Shaping a nanobody against SpoVG

The nanobody covers a patch of strands and loops, with one helix at its edge, on the bacterial putative septation protein SpoVG. The patch mixes hydrophobic side chains with arginines.

Target sequence: MQITDVKIRKVATEGRMKALASITLDHEFVVHDLRIIEGSSGLFVAMPSKRTPEGIFRDIAHPINGEMRQKVEAAVLETYSNMDVEILDPQHVSYGTHE

Starting nanobody: DVQLVESGGGLVQPGGSLRLSCAASGRTISDDIMGWFRQAPGKAREFVVAIDAYGNSIDAVSLEGRFTISRDNAKNTVYLQINSLRPEDTAVYYCASSLSSTLIGIEDPDNYAYWGQGTLVTVSS

All structures and binding effects here are computed, and however reasonable they look, none has been measured. Numbering is sequential along each chain, not by an antibody scheme. Changed residues always belong to the binder, and their contact partners to the target. Each variant is built on the current lead, initially the starting nanobody.

The first change is Leu99→Glu in CDR3, where leucine grazes the target's Ile56 and Arg58. Predicted binding is stronger, and this variant becomes the current lead. Glutamate's contacts are just as faint, but its negative charge may suit the nearby arginine.

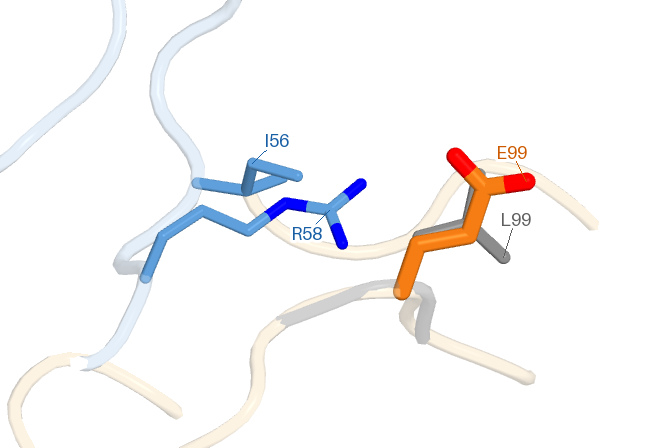
Leu99→Glu beside target Ile56 and Arg58, with the old side chain gray, the new one orange and target residues blue. In every panel, a dashed line is a polar contact in that particular model; a bond that most other predictions lack is treated as absent in the text.

Asn56→Trp, Asp59→Met and Ser100→Ile replace, respectively, a contact with target Phe44, a backbone hydrogen bond to Arg16 and a hydrogen bond to Phe57's backbone. The variant is far less likely to bind, by the model. It cannot be placed reliably, so the cause is unclear.

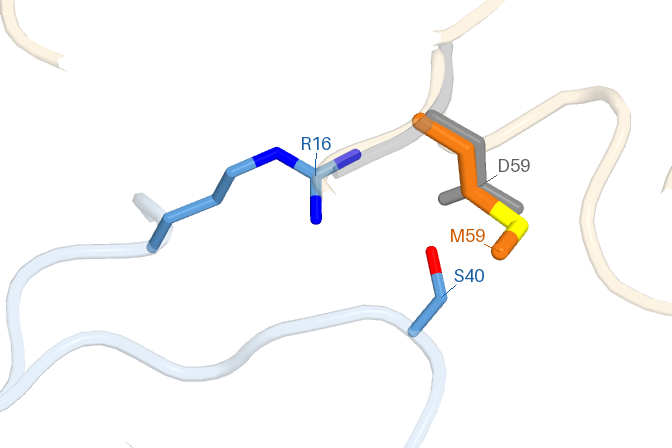
Asp59→Met near target Arg16 and Ser40, overlaid on the earlier pose.

Next come Ser57→Thr, Glu99→Leu and Asn111→Val. The serine hydrogen-bonds with target Ser40, the glutamate skims Ile56 and Arg58, and the asparagine rests against Ile56. Predicted binding is much weaker. Threonine keeps only part of the bonding to Ser40, while leucine meets Ile56 and valine Phe57. The lost bond or lost charge could be responsible.

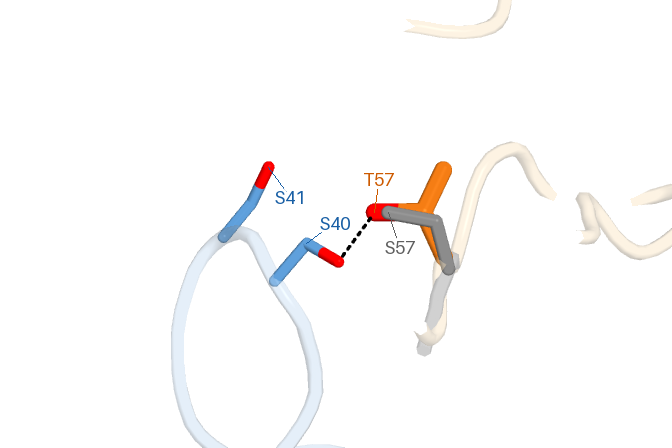
Ser57→Thr beside target Ser40 and Ser41.

Ile58→Val shortens a side chain lying against target Arg16 and Phe44, while Ser98→Arg enlarges one that brushes Ile56. The pair is expected to hurt badly. No dependable complex emerges; reduced packing or an added positive charge near the target's arginines might explain it.

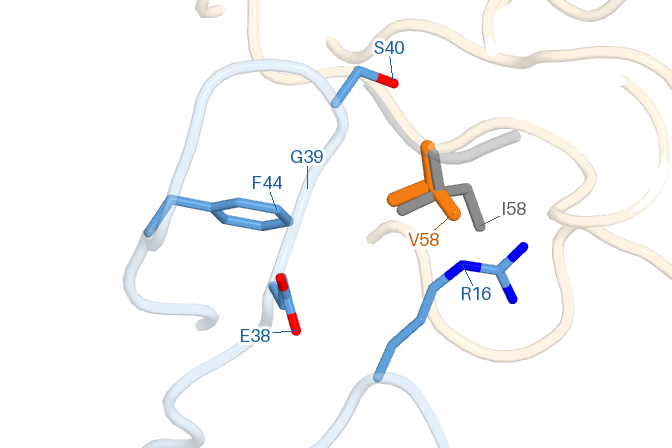
Ile58→Val among target Arg16, Ser40 and Phe44.

Ser100→Gln and Ile104→Phe alter a hydrogen-bond partner of target Phe57's backbone and a residue leaning on Arg35. This variant is predicted to bind more weakly. Glutamine keeps the bond and adds contact with Ile56 and Phe57, while phenylalanine trades Arg35 for Phe57. The ring may fit poorly there.

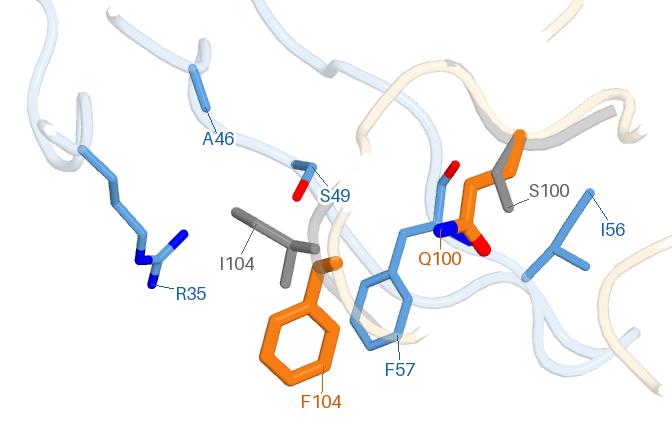
Ser100→Gln and Ile104→Phe with target Arg35, Ile56 and Phe57.

Ile58→His replaces the isoleucine against target Arg16 and Phe44, and Gly105→Met adds a side chain at the fringe of Phe57. Predicted binding falls sharply. With no trustworthy structure, lost hydrophobic packing and crowding are both only guesses.

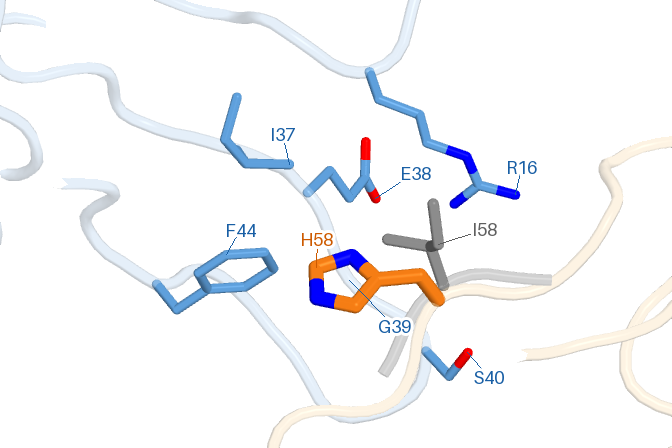
Ile58→His near target Arg16 and Phe44, overlaid on the earlier pose.

Ser100→Gln returns with Asp110→Ala and Asn111→Val. The serine bonds to target Phe57's backbone, the aspartate has no stable partner, and the asparagine touches Ile56. The combination is predicted to bind more tightly, and all three changes enter the current lead. Glutamine again keeps the bond and covers Ile56 and Phe57, valine lies against Ile56, and binder Ile104 gains contact with Ala46. Better coverage of this hydrophobic strand is a likely reason, though no single change can be credited.

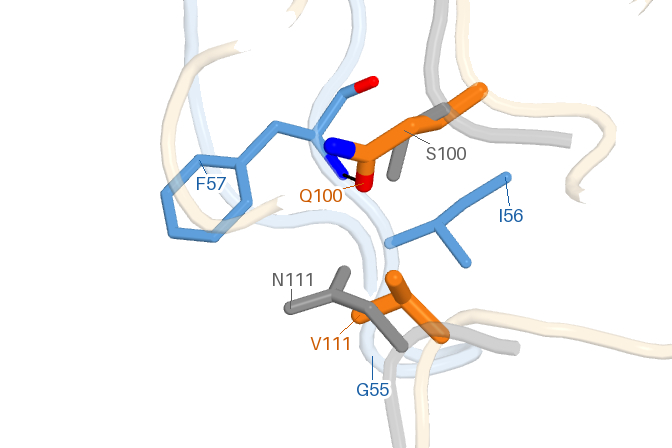
Ser100→Gln and Asn111→Val beside target Gly55, Ile56 and Phe57.

Asn56→Tyr puts a ring where asparagine meets target Phe44. The change is expected to hurt. Tyrosine retains Phe44 and both touches and hydrogen-bonds to Glu73, while binder Glu99 gains a backbone bond to Arg58. These added contacts do not explain the result.

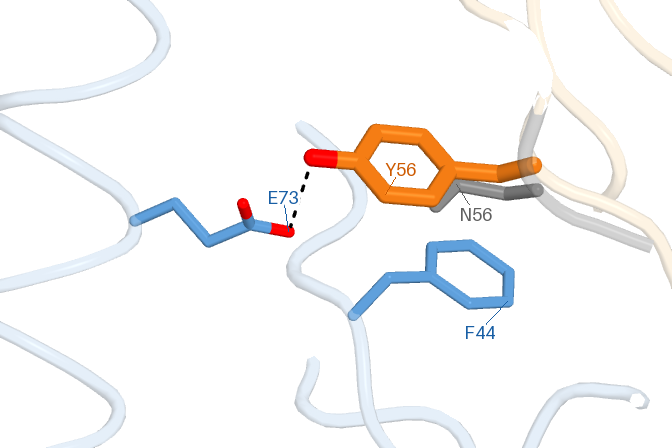
Asn56→Tyr with target Phe44 and Glu73.

Tyr54→Trp replaces a ring that touches and hydrogen-bonds to target Arg69, and Asn56→Thr alters Phe44's neighbor. Predicted binding is weaker. Tryptophan contacts Gly66 and Arg69 without the hydrogen bond, and threonine still meets Phe44. Binder Ile58 loses Phe44, and these losses may outweigh new contacts elsewhere with Ser40 and Arg16.

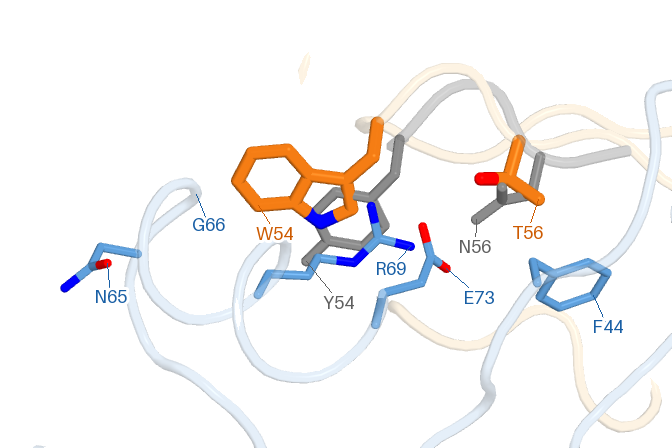
Tyr54→Trp and Asn56→Thr near target Phe44, Gly66 and Arg69.

Ser30→Asp, at a CDR1 position with no steady partner, accompanies Glu99→Leu and Val111→Asn. The glutamate grazes target Ile56, and the valine presses against it. By the model, binding becomes much less likely. Aspartate finds no partner, and both restored residues make only glancing contacts. Losing the charge at 99 or the packing at 111 probably matters.

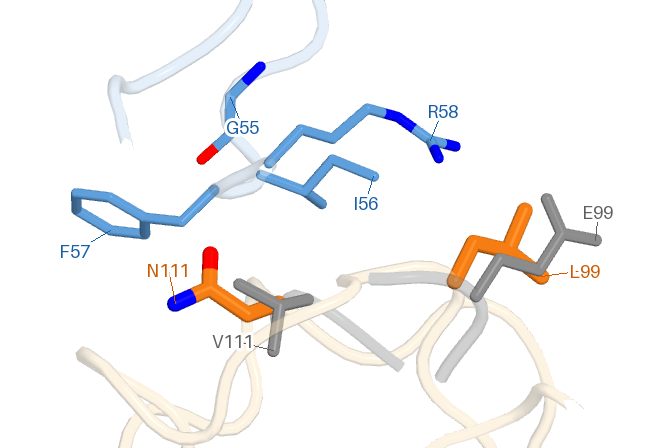
Val111→Asn and Glu99→Leu along target Gly55 through Arg58.

Asn56→Tyr, Ile58→Val and Asp59→Asn alter the CDR2 stretch that covers target Phe44 and Arg16 and makes a backbone bond to the latter. Together they are expected to hurt greatly, and the binding geometry becomes uncertain. The tyrosine was already unfavorable alone; a smaller side chain and a lost charge beside Arg16 may compound that.

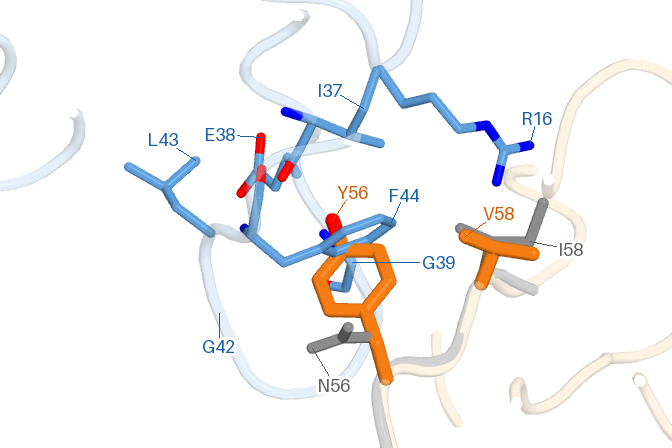
Asn56→Tyr and Ile58→Val near target Arg16 and Phe44, overlaid on the earlier pose.

Tyr54→Thr, Leu103→Glu and Asp108→Arg replace target Arg69's partner, a leucine against Phe44 and an aspartate without lasting contact. Predicted binding is far weaker, with no convincing placement. A charge against Phe44 could be costly, as could removing the ring from Arg69.

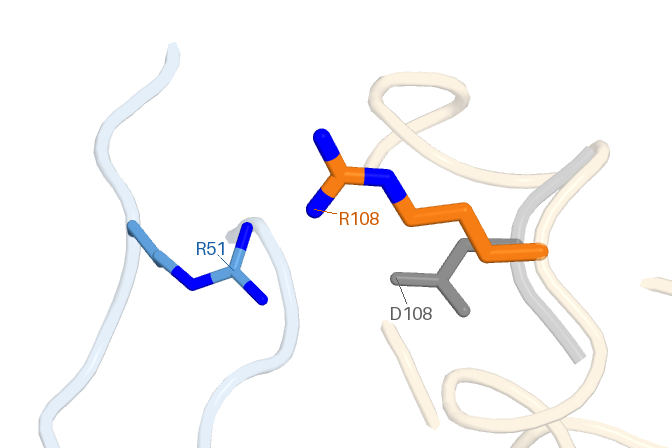
Asp108→Arg near target Arg51, overlaid on the earlier pose.

Ser57→Tyr, Gln100→Trp and Thr102→Tyr introduce aromatic rings. The serine bonds with target Ser40, the glutamine engages Ile56 and Phe57, and the threonine touches Phe57. The variant is predicted to bind far more weakly. The model settles on no reliable arrangement, perhaps because the rings lack room.

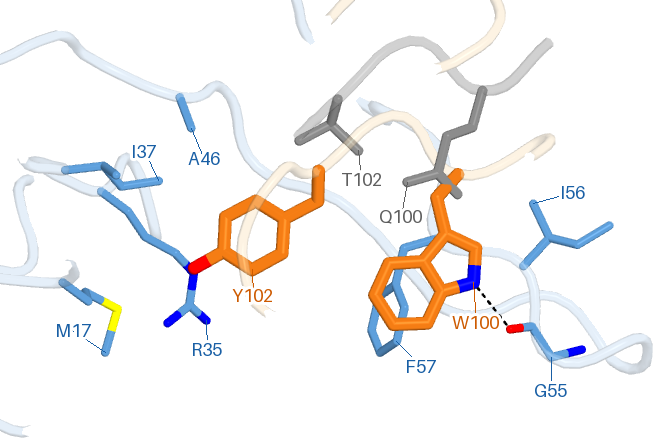
Thr102→Tyr and Gln100→Trp near target Arg35, Ile56 and Phe57.

Tyr54→His swaps the ring bonded to target Arg69, and Ser101→Asp replaces a serine bonded to the backbone of target Asp59. The pair is expected to help, and both join the current lead. Histidine preserves the Arg69 contacts. Aspartate keeps serine's bond, pairs backbone to backbone with Phe57 and forms a salt bridge with Arg58, to which binder Glu99 gains a backbone bond. This network plausibly outweighs repulsion from target Asp59, though neither change is tested alone.

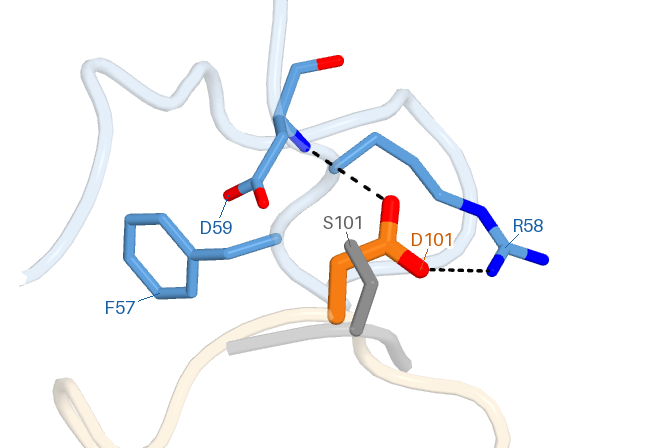
Ser101→Asp beside target Phe57, Arg58 and Asp59.

His54→Asp, Ile104→Leu and Glu107→Lys replace target Arg69's partner, an isoleucine against Ile37 and Ala46, and a glutamate just reaching Arg16. Predicted binding drops steeply, leaving no dependable structure. Lysine might be repelled by Arg16, but the other changes could matter as much.

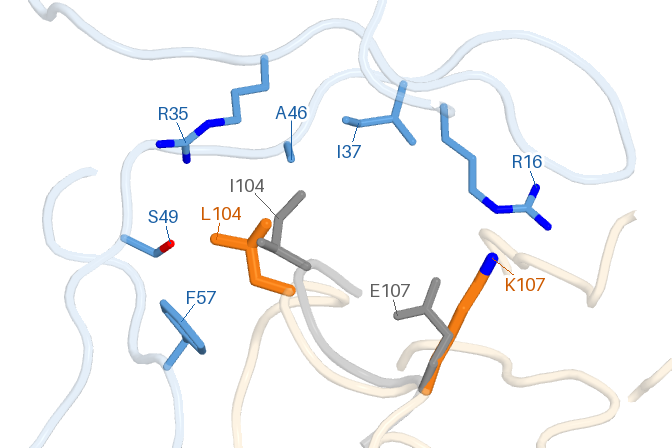
Ile104→Leu and Glu107→Lys near target Arg16, Ile37 and Ala46, overlaid on the earlier pose.

Ile58→Ser alone puts a small polar residue where isoleucine meets target Arg16 and Phe44. The model makes binding far less likely. Serine only brushes Arg16 and Ser40 and leaves Phe44, although binder Ile104 picks up Arg35. Hydrophobic bulk at 58 appears important, consistent with the valine and histidine variants.

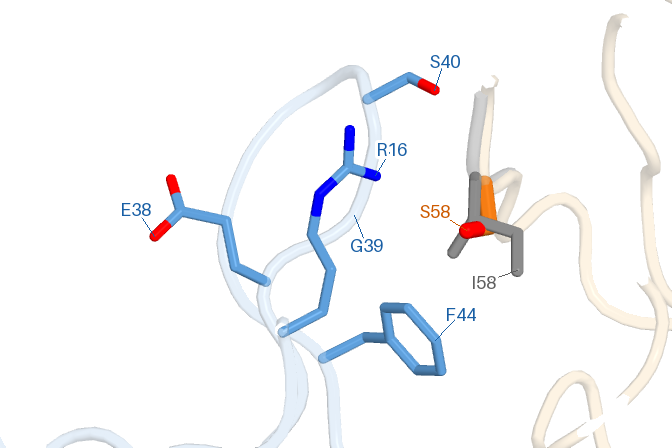
Ile58→Ser among target Arg16, Ser40 and Phe44.

His54→Ser, Glu99→Tyr and Glu107→Val alter residues that respectively bond to target Arg69, make a backbone bond to Arg58 and graze Arg16. Predicted binding is much weaker. Tyrosine keeps the backbone bond, but serine and valine have no steady partners. A bond to Ser40 and contact with Ile37 also disappear. These losses seem to outweigh new contacts from binder Ile104 to Phe57 and binder Asp108 to Arg51.

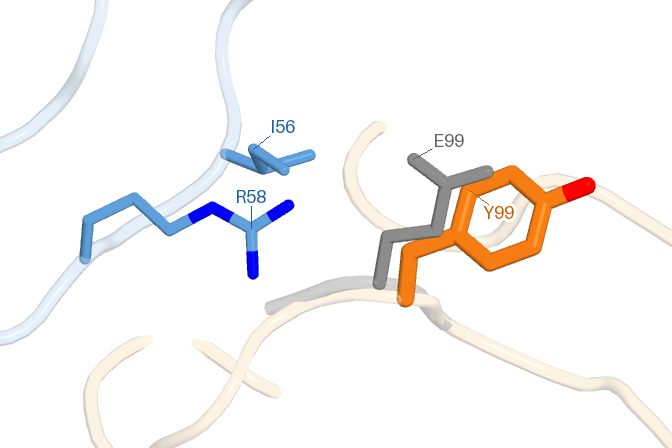
Glu99→Tyr beside target Ile56 and Arg58.

Glu107→Trp changes only the glutamate lightly touching target Arg16. It is expected to hurt severely. Tryptophan finds no stable contact, while binder Asp59 gains a backbone bond to Ser40. The contacts explain little, but longer-range attraction to Arg16 may matter, since every variant removing this charge fares poorly.

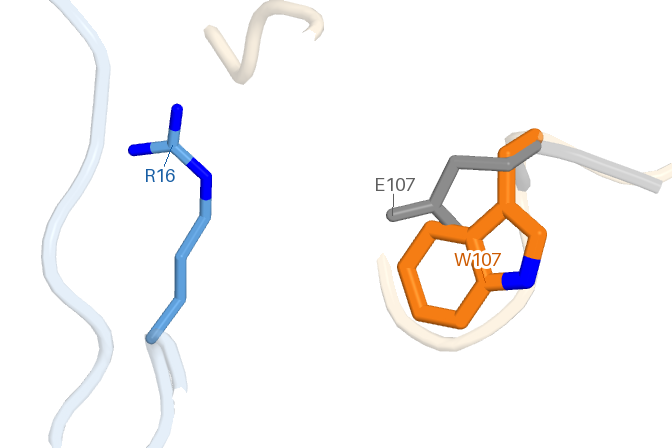
Glu107→Trp near target Arg16.

The best design overall carries Tyr54→His, Leu99→Glu, Ser100→Gln, Ser101→Asp, Asp110→Ala and Asn111→Val. Its predicted binding is far stronger than the starting nanobody's, and its interface is modelled with moderate confidence.

Final nanobody: DVQLVESGGGLVQPGGSLRLSCAASGRTISDDIMGWFRQAPGKAREFVVAIDAHGNSIDAVSLEGRFTISRDNAKNTVYLQINSLRPEDTAVYYCASSEQDTLIGIEDPAVYAYWGQGTLVTVSS

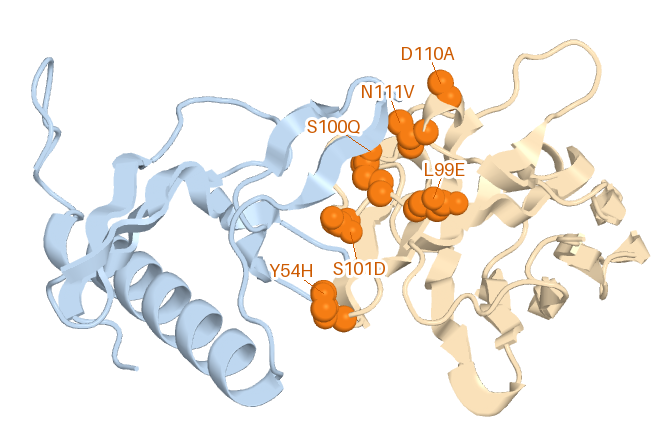
The final complex, with the target pale blue, the binder pale orange and side chains differing from the start as orange spheres.

Against this surface, the predictions favor hydrophobic contacts bordered by acidic residues. In CDR2, that means isoleucine at 58 against target Arg16 and Phe44, serine at 57 bonding with Ser40, asparagine at 56, and a hydrogen-bonding ring such as histidine at 54 facing Arg69. In CDR3, they favor Leu103 against target Phe44, Ile104 against Ile37 and Ala46, and Gln100, Thr102 and Val111 along Ile56 and Phe57. Binder Glu99 and Asp101 suit target Arg58, while binder Asp59 and Glu107 suit Arg16.

Many of these preferences rest on combined changes. The clearest cautions are against a small polar residue at binder position 58, tyrosine at 56 and tryptophan at 107. More broadly, the predictions discourage adding bulky rings or removing negative charges near the target's arginines, even where those charges make little direct contact.